The nanobody in this series covers a mixed surface on a DUF6970 domain-containing protein from Hymenobacter: one side of a helix, the neighbouring strands with their exposed leucine and phenylalanine, and a glycine-rich loop. None of these binders has been made or assayed, so the structures and binding effects are all predictions.

Target sequence: MKRILYFLLAGAASSLVSACDEVDIAKNTPTCIRTQTEEFARSAACTTDNRTIGASVKEYRFQGQTVYVLDQGSCISDGSAQVISENCQRLGFLGGFAGNTIINGESFDKAEYQRTIWQK

Starting binder: EVQLVESGGGVVQPGGSLRLSCAASGFTFSSYDNYWYRQAAGIERELIASINEGGIIWYVDSVKGRFTISRDNSENTMYLQMNSLRAEDTGLYYCATMLYDKYTATAVWGQGTLVTVSS

Predicted structure:
Amino acid sequence: MKRILYFLLAGAASSLVSACDEVDIAKNTPTCIRTQTEEFARSAACTTDNRTIGASVKEYRFQGQTVYVLDQGSCISDGSAQVISENCQRLGFLGGFAGNTIINGESFDKAEYQRTIWQK
Amino acid sequence: EVQLVESGGGVVQPGGSLRLSCAASGFTFSSYDNYWYRQAAGIERELIASINEGGIIWYVDSVKGRFTISRDNSENTMYLQMNSLRAEDTGLYYCATMLYDKYTATAVWGQGTLVTVSS
Repeated sequence: MKRILYFLLAGAASSLVSACDEVDIAKNTPTCIRTQTEEFARSAACTTDNRTIGASVKEYRFQGQTVYVLDQGSCISDGSAQVISENCQRLGFLGGFAGNTIINGESFDKAEYQRTIWQK
Repeated sequence: EVQLVESGGGVVQPGGSLRLSCAASGFTFSSYDNYWYRQAAGIERELIASINEGGIIWYVDSVKGRFTISRDNSENTMYLQMNSLRAEDTGLYYCATMLYDKYTATAVWGQGTLVTVSS
């Protein structure tokens, strides 16, 4: 939604005003995940372009449950990605210099991608 | 100042045992995820065992049944009991902790302790 300045269009009632930095989160996202995604989006630095993969929140199936990965994007060297449950309990961190792939006692390579909740 | 210090490495014959210790200062082990890594000469560092804040444990297949990770919260110390040691277990053993705030994490590493398994 593009931001429009109301006063510059005062002569036409057809003006639309929207925040240009609104966080666009997928439908049917658990309330606590929506809240954490909004907080994460405010601090996320990486924006998607032709050289960078931006910050994102993605939904996976893992160990018989739905989990979410809050990834800082490719512009952060040695960045980690937080993994949380659908109840917003922290399960661990992927990546970093440690290169961790183990979440809750199991390799996250077994996780099945479902959808992207939010992408910068 | 946060710090991890490993100890307990040494020279041992095949089939022998060693117990490694990792003492933490400047933070509480039980609040974070903790790891043992090893590095053989000419090879990248390998994650071999982990214990998360909730006590969930993982081992790489090559050490399952021989190595045991544990944590003593009253001493702020993590251990790696290594039994039935083999020549391929030779390497520099590191402990590590992922210190995190809300969305980011940074690894803290010890200096390593050398384990040599030779006849």

Numbering runs sequentially along each chain, without an antibody scheme. Each design is built on and compared with the current lead, initially the starting binder.

The first replacement is A to M at position 105 in CDR3, where the alanine rests against target F93 and its backbone hydrogen-bonds to target S80. The design is predicted to bind far more weakly and is dropped. No reliable complex emerges, plausibly because a backbone held so close to the strand leaves little room for a long side chain.

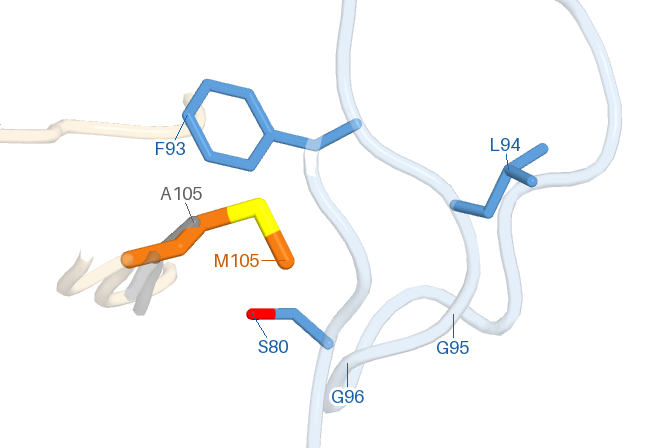
A to M at position 105 near target S80 and F93, with the old side chain gray, the new one orange and target residues blue. Here and below, any dashes link polar atoms that lie close in one sampled model; a bond that most other predictions lack is treated as absent in the text.

In CDR2, S to F at position 50 changes a serine that only grazes target I102. Predicted binding is much weaker, so the serine stays. The binder's placement becomes uncertain, and the likely trouble is fitting a phenyl ring into a space that suits serine.

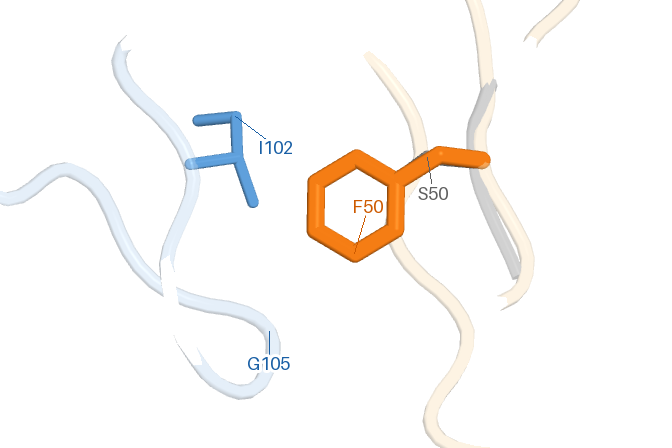
S to F at position 50, laid onto the earlier design's pose beside target I102 and G105.

K to L at position 102 alters a CDR3 lysine that forms a salt bridge with target E39 and a backbone hydrogen bond with target Q82. This design is expected to bind far more weakly and is set aside. It has no dependable pose, but leucine cannot pair with the helix's glutamate, which may account for the loss.

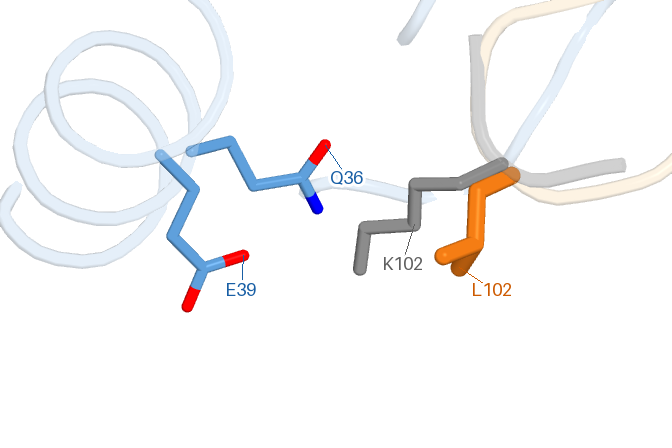
K to L at position 102, with target Q36 and E39.

I to H at position 57 involves a CDR2 residue that just brushes target G105. Predicted binding is essentially unchanged, and the current lead keeps isoleucine. Histidine makes the same glancing contact, suggesting that this side chain contributes little.

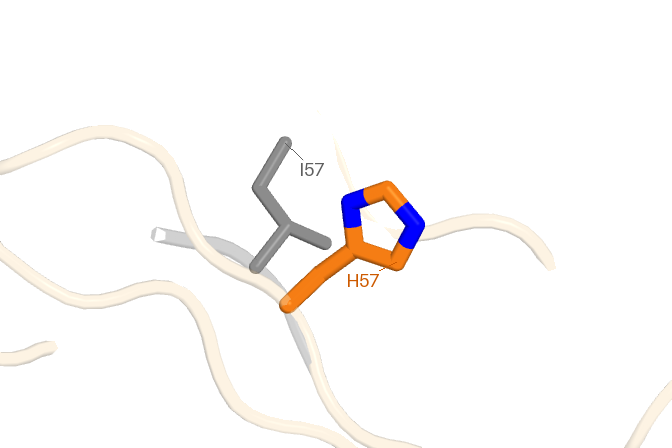
I to H at position 57, with no target residue close enough to draw.

With M to H at position 98, the starting point is a CDR3 methionine in light contact with target F93, G95 and A98. The variant is predicted to bind more weakly and is not kept. Histidine settles against target A98, but a rigid, polar ring may suit this nonpolar patch less well than a flexible methionine.

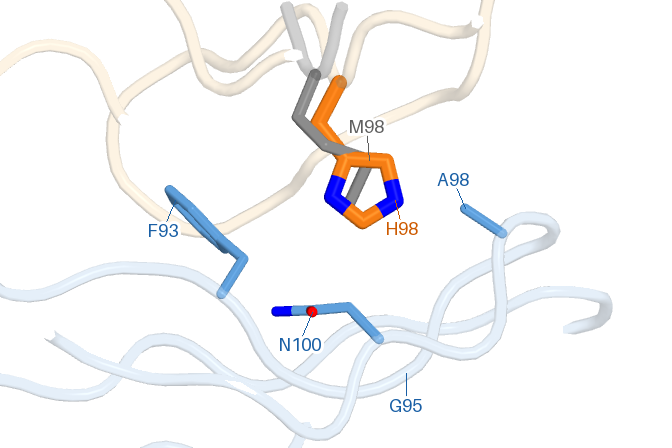
M to H at position 98 among target F93, G95, A98 and N100.

Next comes I to S at position 56, where the CDR2 isoleucine lies against target N104. Modelled binding weakens sharply, and isoleucine is retained. There is no trustworthy pose to inspect, though serine is probably too small and polar to cover the target loop in the same way.

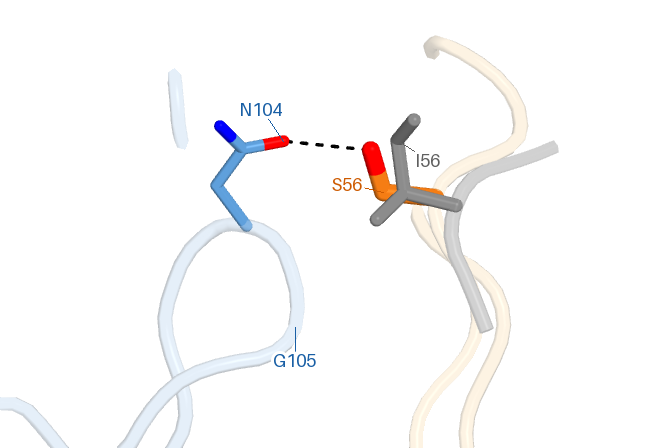
I to S at position 56 beside target N104 and G105.

W to G at position 58 changes the CDR2 tryptophan that spreads over target I102 and G105. The design is predicted to bind more weakly, leaving the current lead in place. Glycine hardly reaches either residue, so the cost presumably lies in the surface that the indole buried.

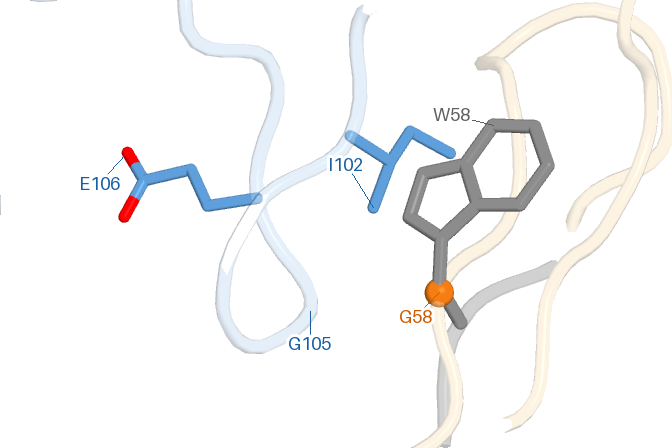
W to G at position 58, with target I102, G105 and E106.

One design combines S to E at position 50 with D to P at position 101. The serine skims target I102, and the CDR3 aspartate skims target F93. The pair is predicted to bind far more weakly and is discarded. No convincing complex forms; a charge beside the target's isoleucine or a proline constraining CDR3 could be responsible, and the effects cannot be separated.

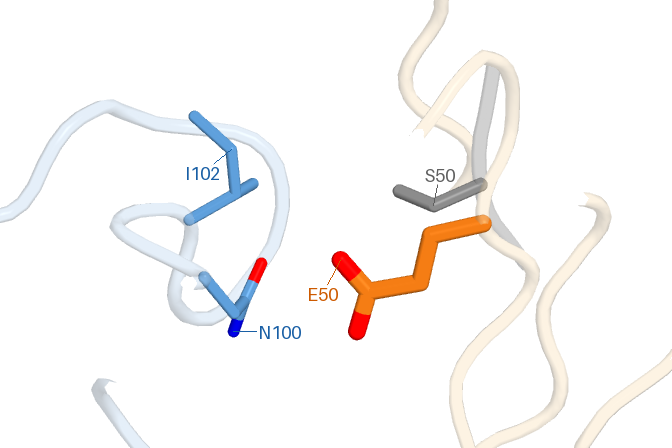
S to E at position 50 near target N100 and I102.

Y to F at position 103 concerns a CDR3 tyrosine nestled against target E39, F40 and L70, with hydrogen bonds to target E39 and the backbone of target Q36. This design is predicted to bind more tightly and becomes the current lead. Phenylalanine keeps the packing without those hydrogen bonds. The ring seems to do the useful work, while the hydroxyl may not repay the cost of shedding its water.

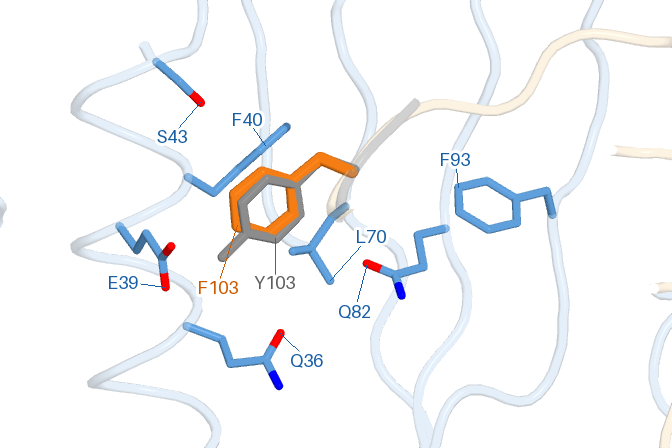
Y to F at position 103, with target Q36, E39, F40 and L70.

On that background, A to H at position 105 revisits the alanine that touches target F93 and bonds through its backbone to target S80. Binding is predicted to weaken, so alanine remains. Histidine still meets F93 and hydrogen-bonds to S80, but binder Y35 loses its packing on target N100, binder T104 its packing on target Q72, and binder Y37 its hydrogen bond to the backbone of target A98. The extra bulk probably shifts the binder, consistent with the methionine result.

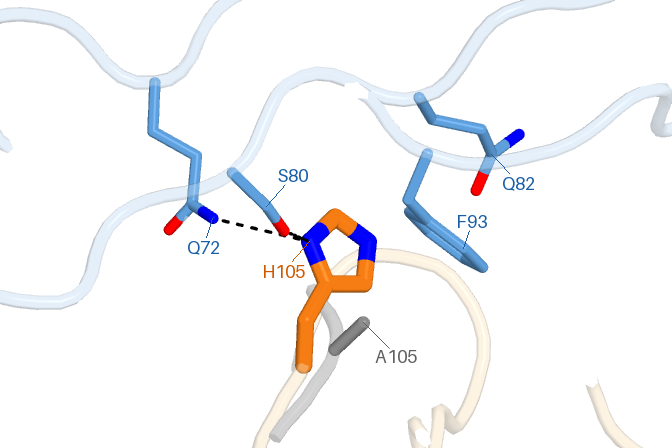
A to H at position 105 among target Q72, S80, Q82 and F93.

W to Y at position 58 exchanges the ring lying over target I102 and G105. The design is predicted to bind about as tightly as the current lead, which keeps tryptophan. Tyrosine covers the same residues, so another broad aromatic face appears sufficient.

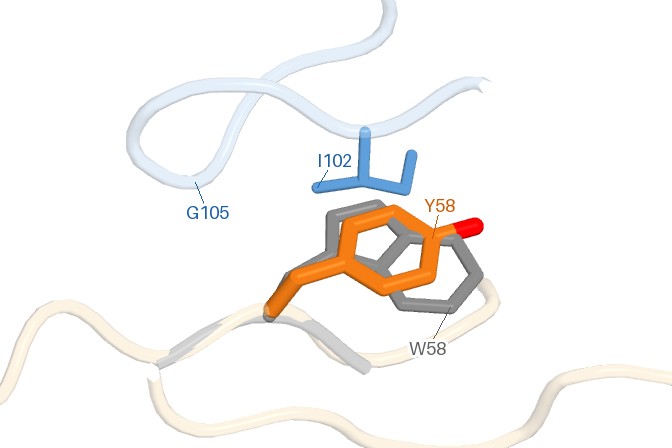
W to Y at position 58 against target I102 and G105.

S to N at position 50 is paired with Y to D at position 100. The serine lightly touches target I102, while the CDR3 tyrosine hydrogen-bonds to target R90 and leans on both R90 and target F93. Predicted binding tightens, and both replacements enter the current lead. Binder N50 still only grazes I102, whereas binder D100 forms a salt bridge with R90 and stays against F93; binder Y37 loses its hydrogen bond to target A98. The charge pair is an attractive explanation, but neither replacement is tested alone.

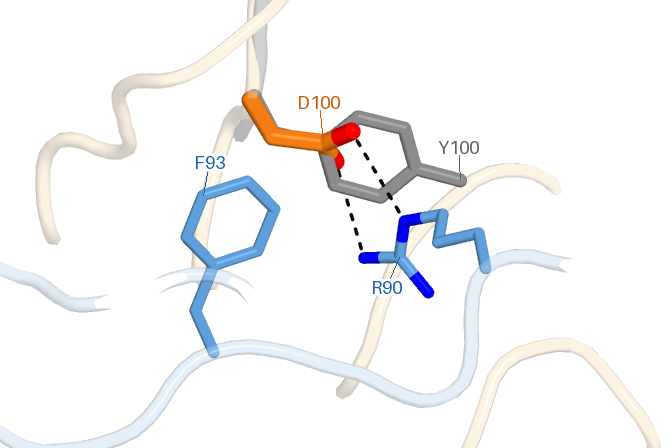
Y to D at position 100, with target R90 and F93.

Y to S at position 35 and W to H at position 58 together alter the CDR1 tyrosine on target N100 and the tryptophan on target I102 and G105. The design is expected to bind far more weakly and goes no further. Its docking is unresolved. Shrinking both side chains may strip too much cover from the target loop, though their shares are unknown.

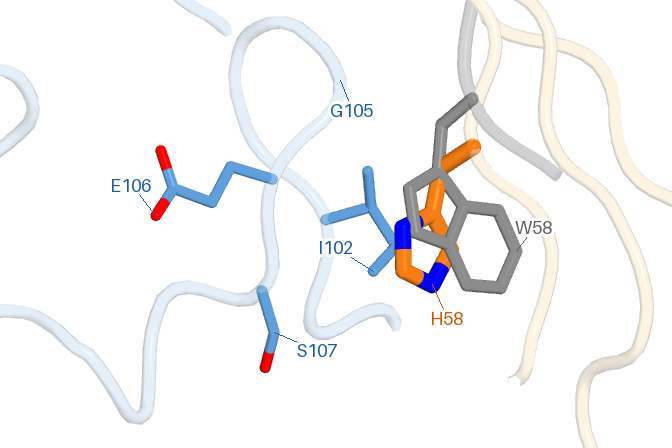
W to H at position 58 near target I102, G105, E106 and S107.

Another design joins F to Y at position 103 with T to E at position 104. The phenylalanine sits against target E39, F40 and L70, with a backbone hydrogen bond to target Q72; the threonine brushes target Q72, S80 and F93. Predicted binding holds about level, and neither replacement is adopted. Tyrosine keeps the packing and bonds to E39 again, glutamate stays peripheral, and binder Y37 regains its bond to target A98. Phenylalanine's earlier advantage may depend on context or be offset by the glutamate.

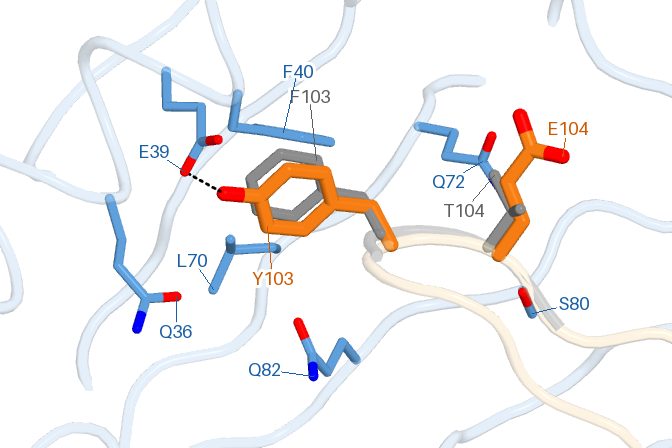
F to Y at position 103 and T to E at position 104, with target E39, F40, L70, Q72 and S80.

I to V at position 57 accompanies K to R at position 102, changing the isoleucine that skirts target G105 and the lysine paired with target E39. Computed binding is much the same, so the current lead stands. Valine remains marginal and arginine preserves the salt bridge, although binder I56 loses its packing against target N104. Either positive side chain seems acceptable opposite the glutamate.

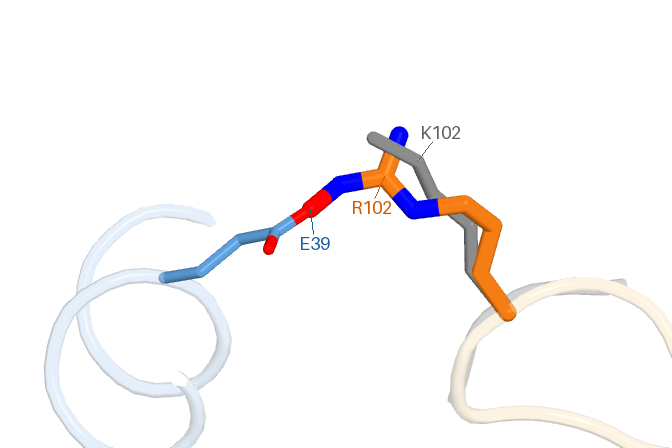
K to R at position 102 beside target E39.

F to K at position 103 again changes the residue lodged against target E39, F40 and L70 and backbone-bonded to target Q72. The variant is predicted to bind far more weakly and is rejected. No clear binding mode remains. Lysine might in principle pair with E39, but it probably cannot replace a ring against the hydrophobic residues.

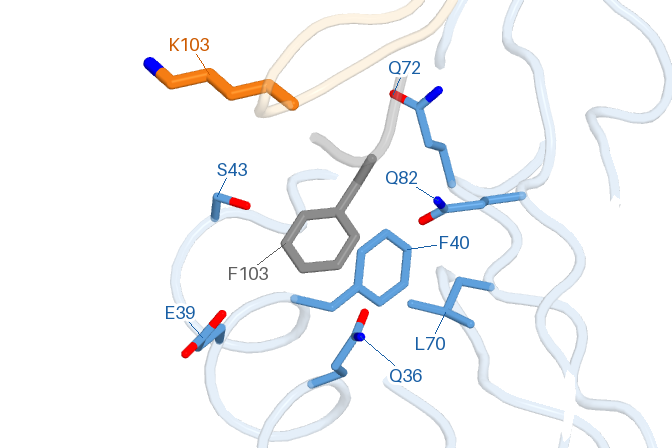
F to K at position 103 among target E39, F40, L70 and Q72.

D to Y at position 101 replaces an aspartate with no persistent target contact in the current lead. The design is predicted to bind more tightly and takes over as the current lead. Tyrosine has no lasting contact either, although binder Y37 recovers its hydrogen bond to the backbone of target A98. Direct contacts do not explain the gain; an effect on CDR3 conformation is one possibility.

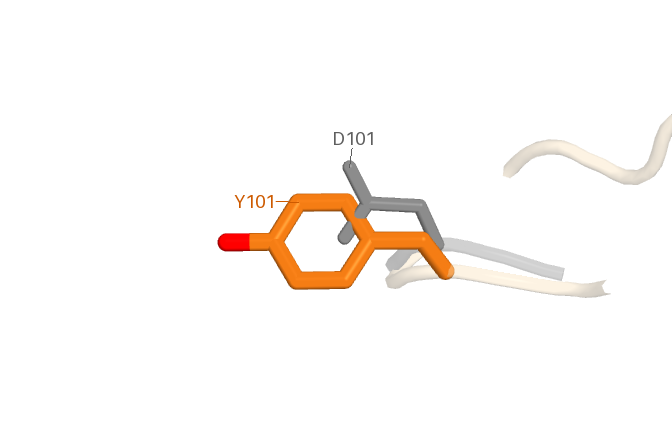
D to Y at position 101, with no target residue near enough to show.

W to M at position 58 returns to the tryptophan covering target I102 and G105. Predicted binding is far weaker, and tryptophan stays. Methionine contacts both residues, and binder L47 gains packing against I102. Aromatic shape may matter here, but the contacts do not explain why methionine costs more than glycine does in the earlier background.

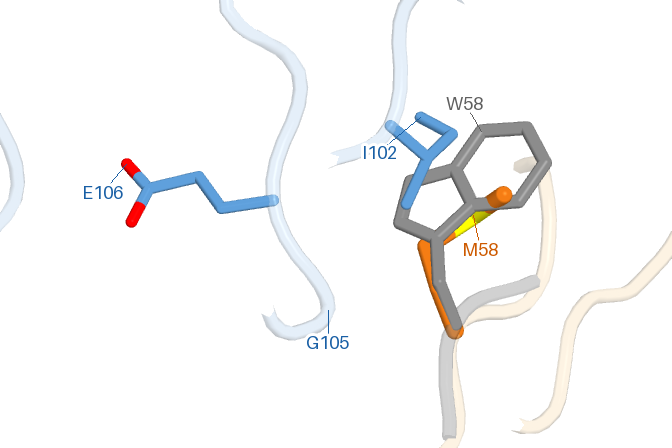
W to M at position 58, with target I102, G105 and E106.

The best design overall carries S to N at position 50, Y to D at position 100, D to Y at position 101 and Y to F at position 103. It is predicted to bind far more tightly than the starting binder, and its interface is modelled with confidence.

Its sequence: EVQLVESGGGVVQPGGSLRLSCAASGFTFSSYDNYWYRQAAGIERELIANINEGGIIWYVDSVKGRFTISRDNSENTMYLQMNSLRAEDTGLYYCATMLDYKFTATAVWGQGTLVTVSS

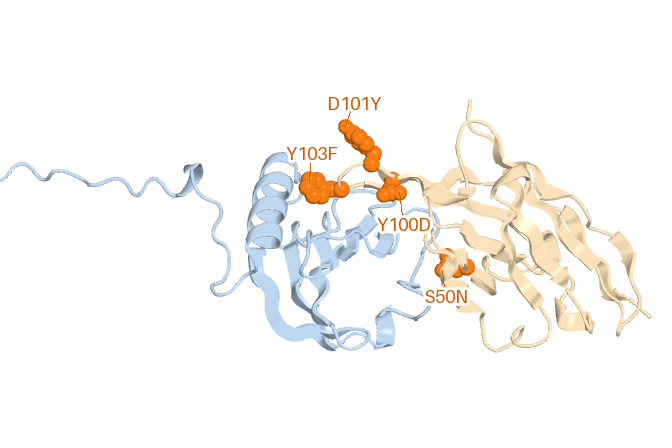
The whole final complex, with the target pale blue, the binder pale orange and side chains that differ from the start as orange spheres.

Against the target's helix and strands, the predictions favor an aromatic ring at binder position 103, with phenylalanine the best supported, to meet target E39, F40 and L70. They also favor a small residue at binder position 105, where alanine fits against target F93 while its backbone bonds to target S80. Target R90 attracts acidic partners, pairing with binder D33, E53 and D100 in the best design, although the benefit of D100 is seen only alongside binder N50. Lysine or arginine is the safer choice at binder position 102, even though its salt bridge to target E39 is not among the final model's main contacts.

Along the glycine-rich loop, the predictions favor broad, largely nonpolar cover: tryptophan or tyrosine at binder position 58 over target I102 and G105, binder I56 on target N104, binder Y35 on target N100, and binder M98 with framework Y37 and W109 around target A98. Binder position 57 appears tolerant, and tyrosine at binder position 101 seems to help indirectly. The binder replacements to avoid are bulky side chains at 50 or 105, leucine at 102, lysine at 103, histidine at 98, a small polar residue at 56 and loss of the aromatic ring at 58.